Swaps in an antibody Fv against a STAS/SEC14 domain-containing protein

The target is a STAS/SEC14 domain-containing protein from Endozoicomonadaceae: MKTVADVNAIQMRGWPQVELEFVRQASDDEALQWLEDMNGLLARKQPFVMLIHARPNSQFSPEARKALGLWFKEQRANLGQYCLGVARLVDNVEQGQRVVGEKMQAAMPFPMMAVTSVHAANHWLRQQLN

The first template is this Fv, with its heavy chain (HC) and light chain (LC) each numbered sequentially: VH: QVQLLESGAELARPGASVKLSCKASGYTFTNYNMQWVRQRPGQGLEWIGAILIFNGETRYSQKFKGKATLTADTSSSTASMQLSSLASEDSAVYYCARGNFPLLYWGQGTSVTVSS VL: DIQMTQSPSSLSASLGGKVTITCKANQDINHLLAWYQHKPGKGPRLLIYYTILKRSGISSRFSGSGSGRDYSFSISNLEPEDAATYYCLQFKSDPLTFGGGTKLEIK

Folding the sequences together gives this model.
């Protein structure tokens, strides 16, 4: 098994269910590359859903979080049009309430749901694609 | 490692057409836009347009509509730009660049000279 | 179309000094601005994106700032290799537009 330093900080694969994992804190270059990859998905102009899992200690630097916020502001309309749902994989219900709360859902241009298992995620995301 | 290798220098007469190519390697070609930029002698950089490799959709600066035509061949990982009805003001260095936002990787440039 | 006014167009500075280059947009570009270094015979090199974020391997001597319509780029502790032409690029909307460029000479 590779060490944490040996694996990509951000792992994204699959279509039309995009599976995104934040494994460790990304460098600013890794964050930039991921934003470019997200722009590539949006440029397809086709519906998709996302399953997101953020591991502990995977938050971006303050500068990269600002870039993400600016990116999100610009892509908000495209996300609303093409991203049909986002499932956040969390450890428990309490974490789910913190990361997918009423304020977060109101701020997002797509439906969000916290899930505690991959099976629940897959079930809900398939419903969003139909 | 991402590389963009552009085709060699072109010498053309007014009214002719040329096709410039940009061969990509080191990444999944269909995942990114290819963009084109020119620089005329003594001038700054100008954006020409972009092609979304995934589906072939193109965008052009208004100045270059009708002048430039962008295409891509996924089997050879090659993006191309055809410049038509060449005039002396089309003499420039032309760059391909990979990037959905911003332009991260650039080719080395192709010089096009239009002379009578 | 978003127009970028970059100044100065040329600049001469001493080794170890500091220079600042500005770009002004004719409308708000929401920090969606990059800075490039361009040397003859090579493709442009991305230095800074989203106004402030440096590419890996770019010296801490380079920095960017700004918001709204007004953006700045600075190089401190100038070295001979910094001699180049520098461009801003707005990437908020099509057509993508560059500033007119700033040719930096190190004397």

All structures and binding effects here are computed, not measured.

Does HC Y32H + HC F101L + LC R55W cost us any binding? Yes, much of the predicted binding is lost. In the template, HC Y32 hydrogen-bonds to target Q33 and D37 and rests against E36, while HC F101 and LC R55 only graze the target. The candidate has no reliably modelled pose. Losing the tyrosine is a plausible cause, but the three swaps cannot be separated.

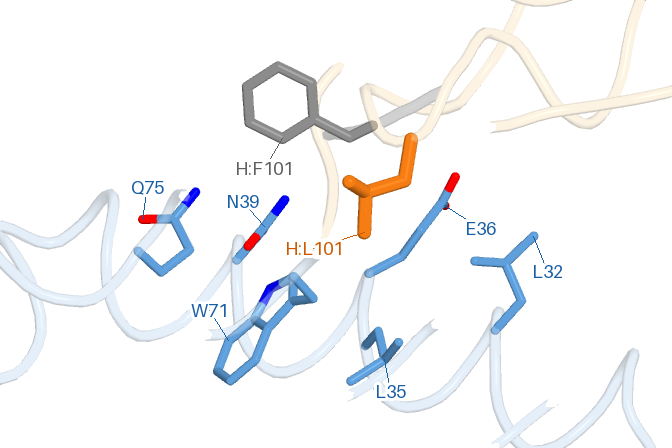
HC F101L is shown near target L35, E36 and N39, with the old side chain gray, the new one orange and target residues blue. Dashes in these pictures mark polar contacts in a single prediction; the text follows the consensus of the predictions, so the two can differ.

Is HC F54N + LC L32Y expected to keep, gain or lose binding? It is likely to lose a great deal. HC F54 lies against target R44 and Q46, and LC L32 against target E74. One swap removes an aromatic ring and the other adds one, but the candidate's placement is too uncertain to show which matters.

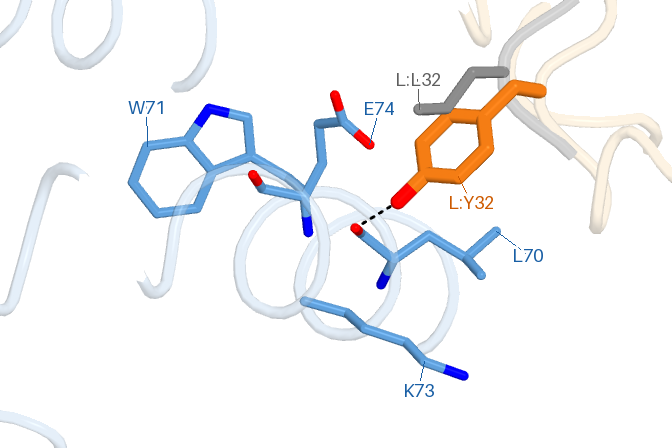
LC L32Y is shown with target L70, W71, K73 and E74.

Does LC L53A make this Fv a better binder? No, it is predicted to be a far worse one. This CDR-L2 leucine contacts target D28 and E63, which belong to two separate helical stretches. Alanine is probably too short to fill that space, though no dependable model of the complex is available to confirm this.

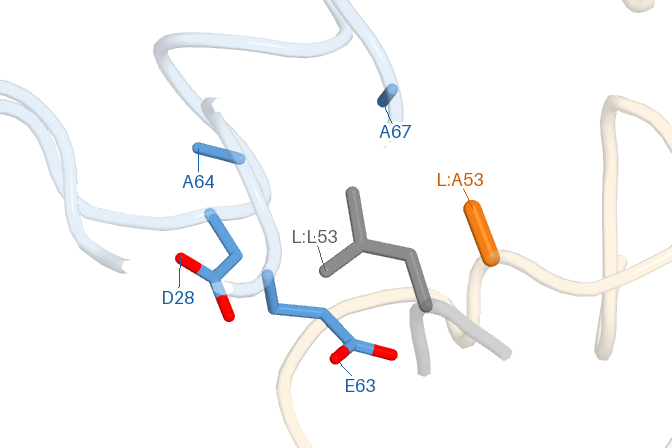
LC L53A appears beside target D28, E63, A64 and A67.

Is binding enhanced by HC L104G? No, computed binding is sharply diminished. HC L104, in CDR-H3, makes a hydrophobic contact with target L32, and the candidate has no convincing bound pose. Glycine removes the side chain and frees the backbone, so both lost packing and a looser loop may contribute.

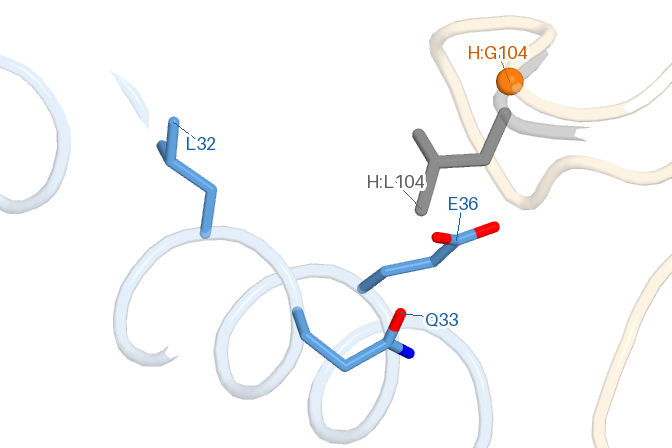
HC L104G is drawn with target L32, Q33 and E36.

Does binding rise after HC L52F? Yes, predicted binding rises greatly, and this candidate becomes the template. Leucine at this CDR-H2 position touches only target A43, whereas phenylalanine covers G40, A43 and R44. Glycine and alanine leave a helix surface relatively open, which probably suits a broad, flat ring. Elsewhere, LC L53 gains contact with target A64.

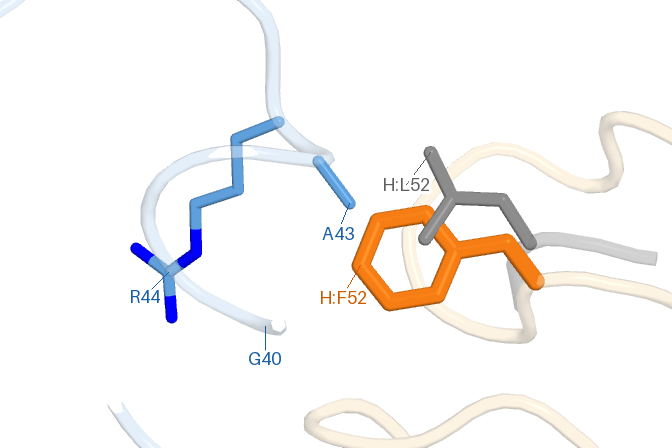
HC L52F is shown beside target G40, A43 and R44.

Does LC L32F cost us anything? There is no cost; predicted binding holds about level, and the template is unchanged. The new CDR-L1 ring keeps the contact with target E74 and adds L70, while HC L104 picks up target E36. However, LC N30 loses its contact with target K73 and its hydrogen bond to E74, so the gains and losses may cancel.

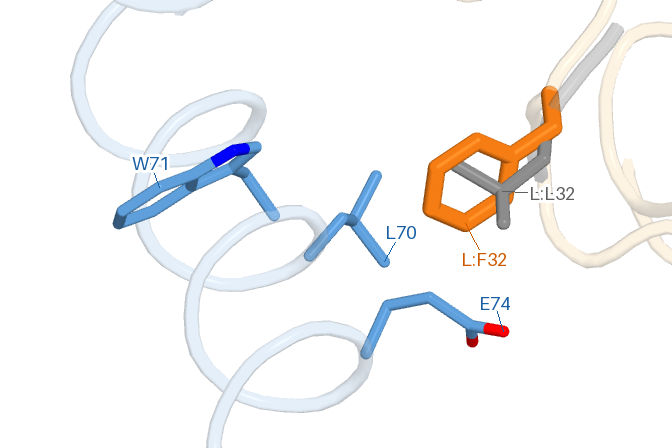
LC L32F appears with target L70, W71 and E74.

Should we expect LC L53F to keep, gain or lose binding? It is likely to lose heavily. The leucine touches target D28, E63 and A64, whereas the ring meets target L32, E63 and A67. HC F52 also loses contact with target G40 and R44, suggesting that extra bulk here disturbs the fit of the other chain.

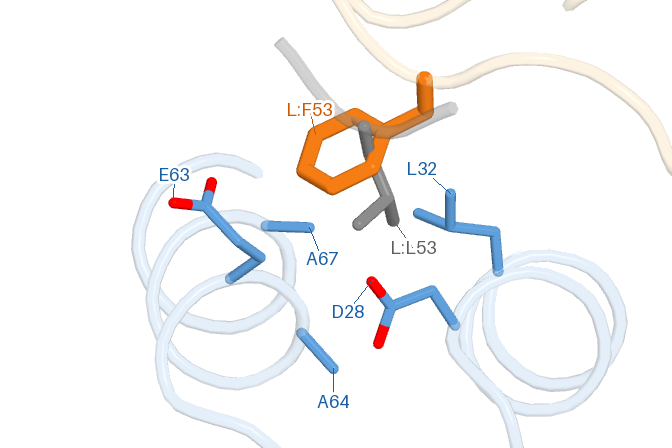
LC L53F is drawn among target D28, L32, E63, A64 and A67.

Does HC R98K + LC N30I make a better binder? No, the prediction is for a much worse one. HC R98, in CDR-H3, forms a salt bridge with target E36 and a hydrogen bond to Q33. Lysine keeps the charge but makes neither, perhaps because it lacks arginine's reach and forked tip. Isoleucine gives up the LC N30 contacts with target K73 and E74, and the salt bridge from LC K92 to target E74 also disappears. Either swap could be responsible.

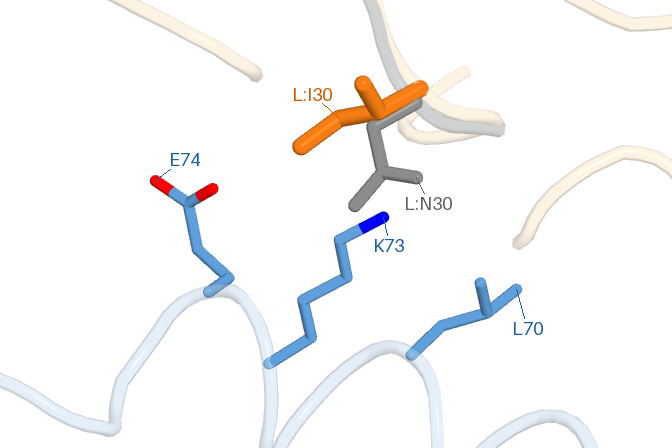
LC N30I is shown with target L70, K73 and E74.

Is binding enhanced by HC F54Y + LC I52F? Yes, modelled binding is enhanced, and both swaps enter the template. HC Y54 rests on target R44 as the phenylalanine does. In CDR-L2, LC I52 hardly reaches the target, but LC F52 lies against target E63, K66 and L70. That added packing is the likelier source of the gain, although neither swap is tested alone.

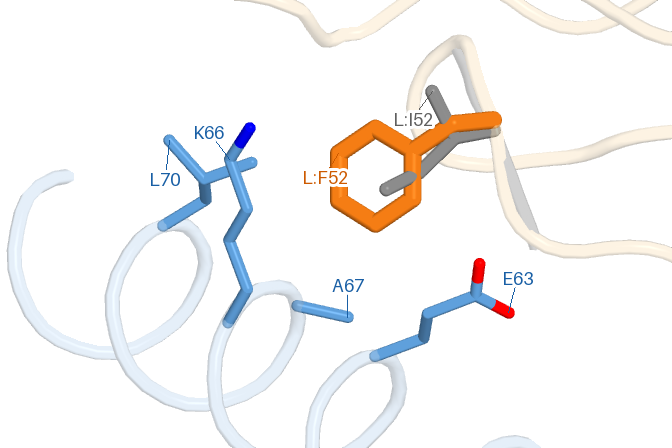
LC I52F appears alongside target E63, K66, A67 and L70.

Does binding rise after HC F52Y + LC K92A? No, it is predicted to fall steeply. HC Y52 hydrogen-bonds to the backbone of target G40, but its packing shrinks to A43 alone. In CDR-L3, alanine removes the salt bridge between LC K92 and target E74. HC N100 and LC N30 also lose hydrogen bonds, and the damage cannot be assigned to one swap.

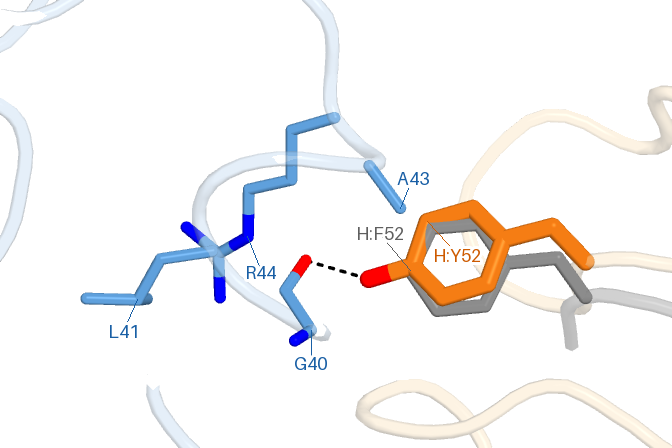
HC F52Y is drawn with target G40, L41, A43 and R44.

Would HC N55Y + LC F52K keep, gain or lose binding? A large loss is expected, with no trustworthy pose. In the template, HC N55 only brushes target A43, while LC F52 covers target E63, K66 and L70. Lysine removes that ring and may bring a positive charge close to target K66, though the bulkier HC Y55 could also interfere.

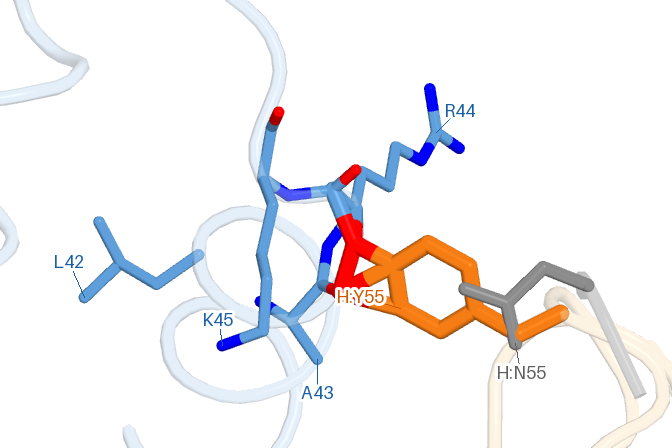
HC N55Y is shown near target L42, A43, R44 and K45.

Does LC K92Y cost us any binding? Yes, predicted binding drops sharply. The salt bridge to target E74 vanishes, and the uncharged tyrosine scarcely meets that residue. A hydrogen bond to target Q33 also passes from HC Y32 to HC Y105. Together with the candidate carrying LC K92A, this suggests that positive charge matters here.

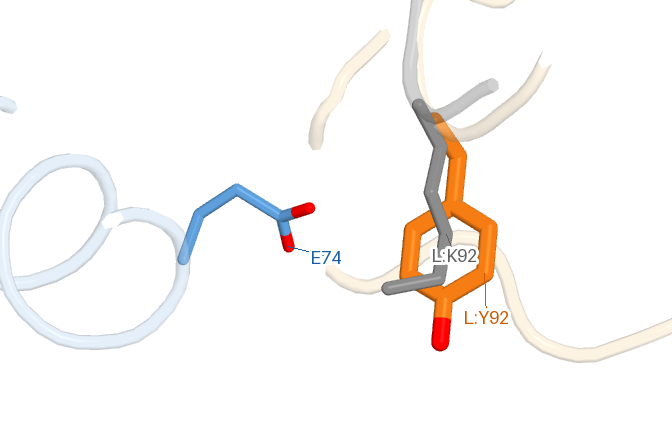
LC K92Y appears beside target E74.

Does HC Y32F make the template a better binder? No, a far worse one is predicted. This CDR-H1 swap removes just a hydroxyl. The ring still meets target E36, but the hydrogen bonds to Q33 and D37 go, as does the packing against D37. A new bond from HC Y105 to target Q33 apparently cannot compensate.

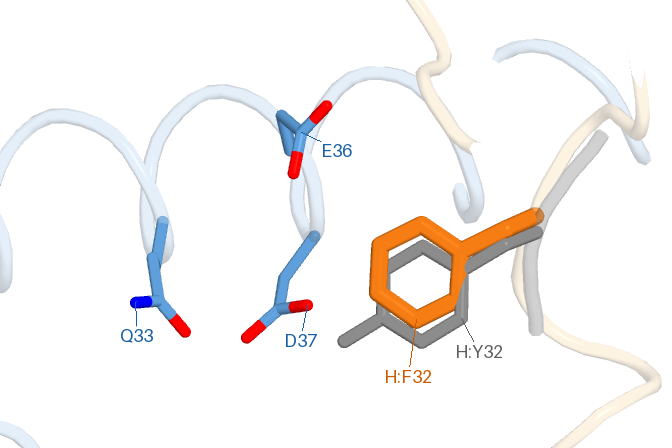
HC Y32F is drawn with target Q33, E36 and D37.

Is binding enhanced by HC P102A? No, computed binding is essentially unaltered, and the template keeps its proline. This CDR-H3 residue now only skims target L32 and E36, so little seems to be at stake when alanine makes no lasting contact. Neighbouring HC F101 gains contact with target L35 and E36, while LC N30 loses its hydrogen bond to target E74.

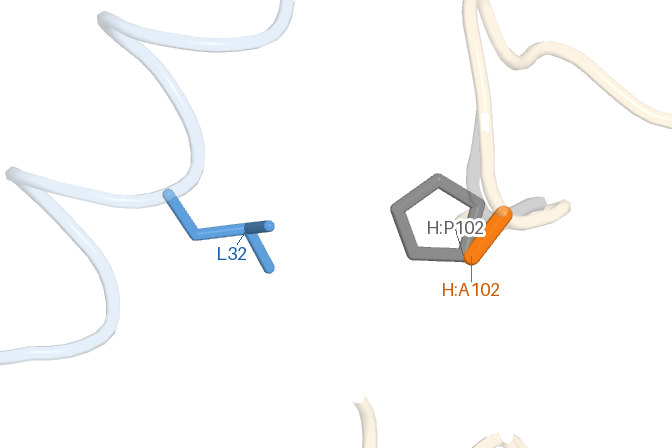
HC P102A is shown near target L32.

Does binding rise after HC Y32L + HC L104I + LC Y50R? No, predicted binding falls a long way, and the candidate cannot be placed with confidence. HC Y32L removes the hydrogen-bonding hydroxyl, and HC L104I reshapes a side chain touching target L32 and E36. LC Y50R puts a charge where the ring meets target L35, A67, L70 and W71. That hydrophobic patch probably suits arginine poorly, but each swap's share is unknown.

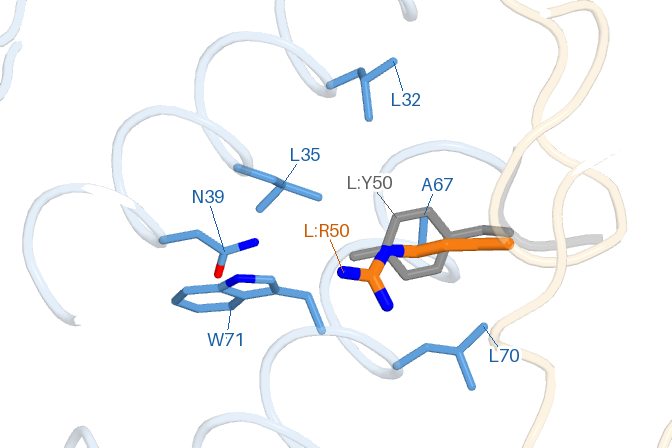
LC Y50R is laid onto the template's pose, with target L35, A67, L70 and W71 nearby.

Does HC N33F + HC E57D + LC L53V cost us anything? No, it gains predicted binding, and all three swaps are kept. HC N33 has no stable target contact, whereas HC F33 reaches target A43 from CDR-H1. HC D57 preserves the salt bridge to target K45, and HC N55 gains a hydrogen bond to the backbone of target A43. LC V53 keeps target D28 but gives up E63 and A64. The new HC contacts may outweigh that loss, though no swap is isolated.

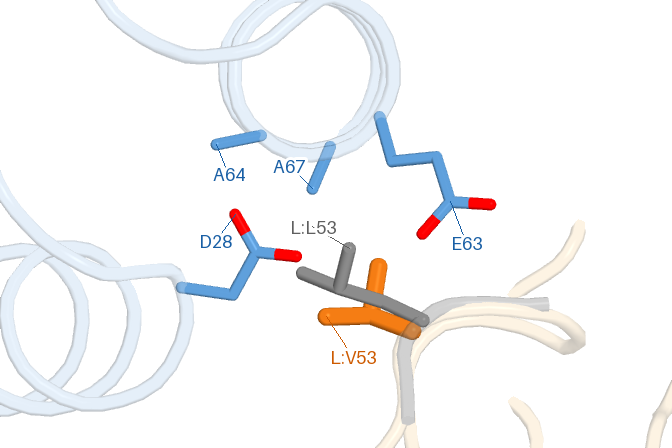
LC L53V appears with target D28, E63, A64 and A67.

The best design overall, predicted to bind far better than the start, carries HC N33F + HC L52F + HC F54Y + HC E57D + LC I52F + LC L53V: VH: QVQLLESGAELARPGASVKLSCKASGYTFTNYFMQWVRQRPGQGLEWIGAIFIYNGDTRYSQKFKGKATLTADTSSSTASMQLSSLASEDSAVYYCARGNFPLLYWGQGTSVTVSS VL: DIQMTQSPSSLSASLGGKVTITCKANQDINHLLAWYQHKPGKGPRLLIYYTFVKRSGISSRFSGSGSGRDYSFSISNLEPEDAATYYCLQFKSDPLTFGGGTKLEIK

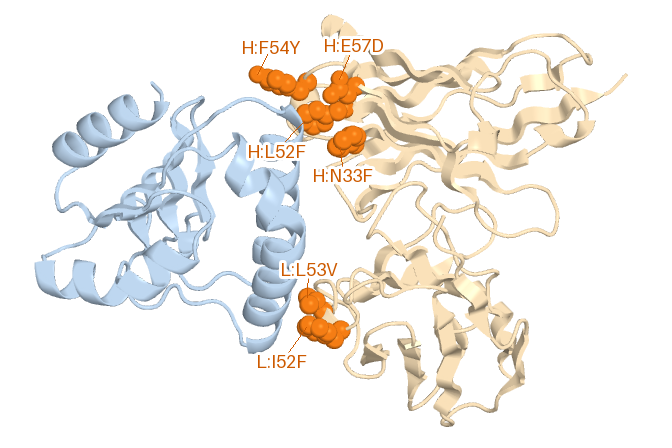
The whole final complex is shown with the target pale blue, the binder pale orange and the side chains that differ from the start as orange spheres.

Against this target, the predictions favor aromatic rings on the helical surfaces. The clearest case is phenylalanine at HC 52, over target G40, A43 and R44. HC F33 and HC Y54 extend that patch, and LC F52 covers target E63, K66 and L70, although these three are supported only in combination with other swaps. Retaining LC Y50 against target L35, A67, L70 and W71 also looks favorable, as does leucine at HC 104.

The predictions also favor specific partners for the target's polar residues: the HC Y32 hydroxyl for target Q33 and D37, and lysine at LC 92 for target E74. With less direct support, they favor arginine at HC 98 for target E36, asparagine at LC 30 for target E74, and an acidic side chain at HC 57 for target K45.

Extra bulk does not help everywhere. LC 53 appears to need a medium, branched side chain such as leucine or valine, while HC P102A and LC L32F make little predicted difference. The swaps to avoid, by these predictions, are alanine or phenylalanine at LC 53, glycine at HC 104, and those that strip the hydroxyl from HC 32 or the positive charge from LC 92.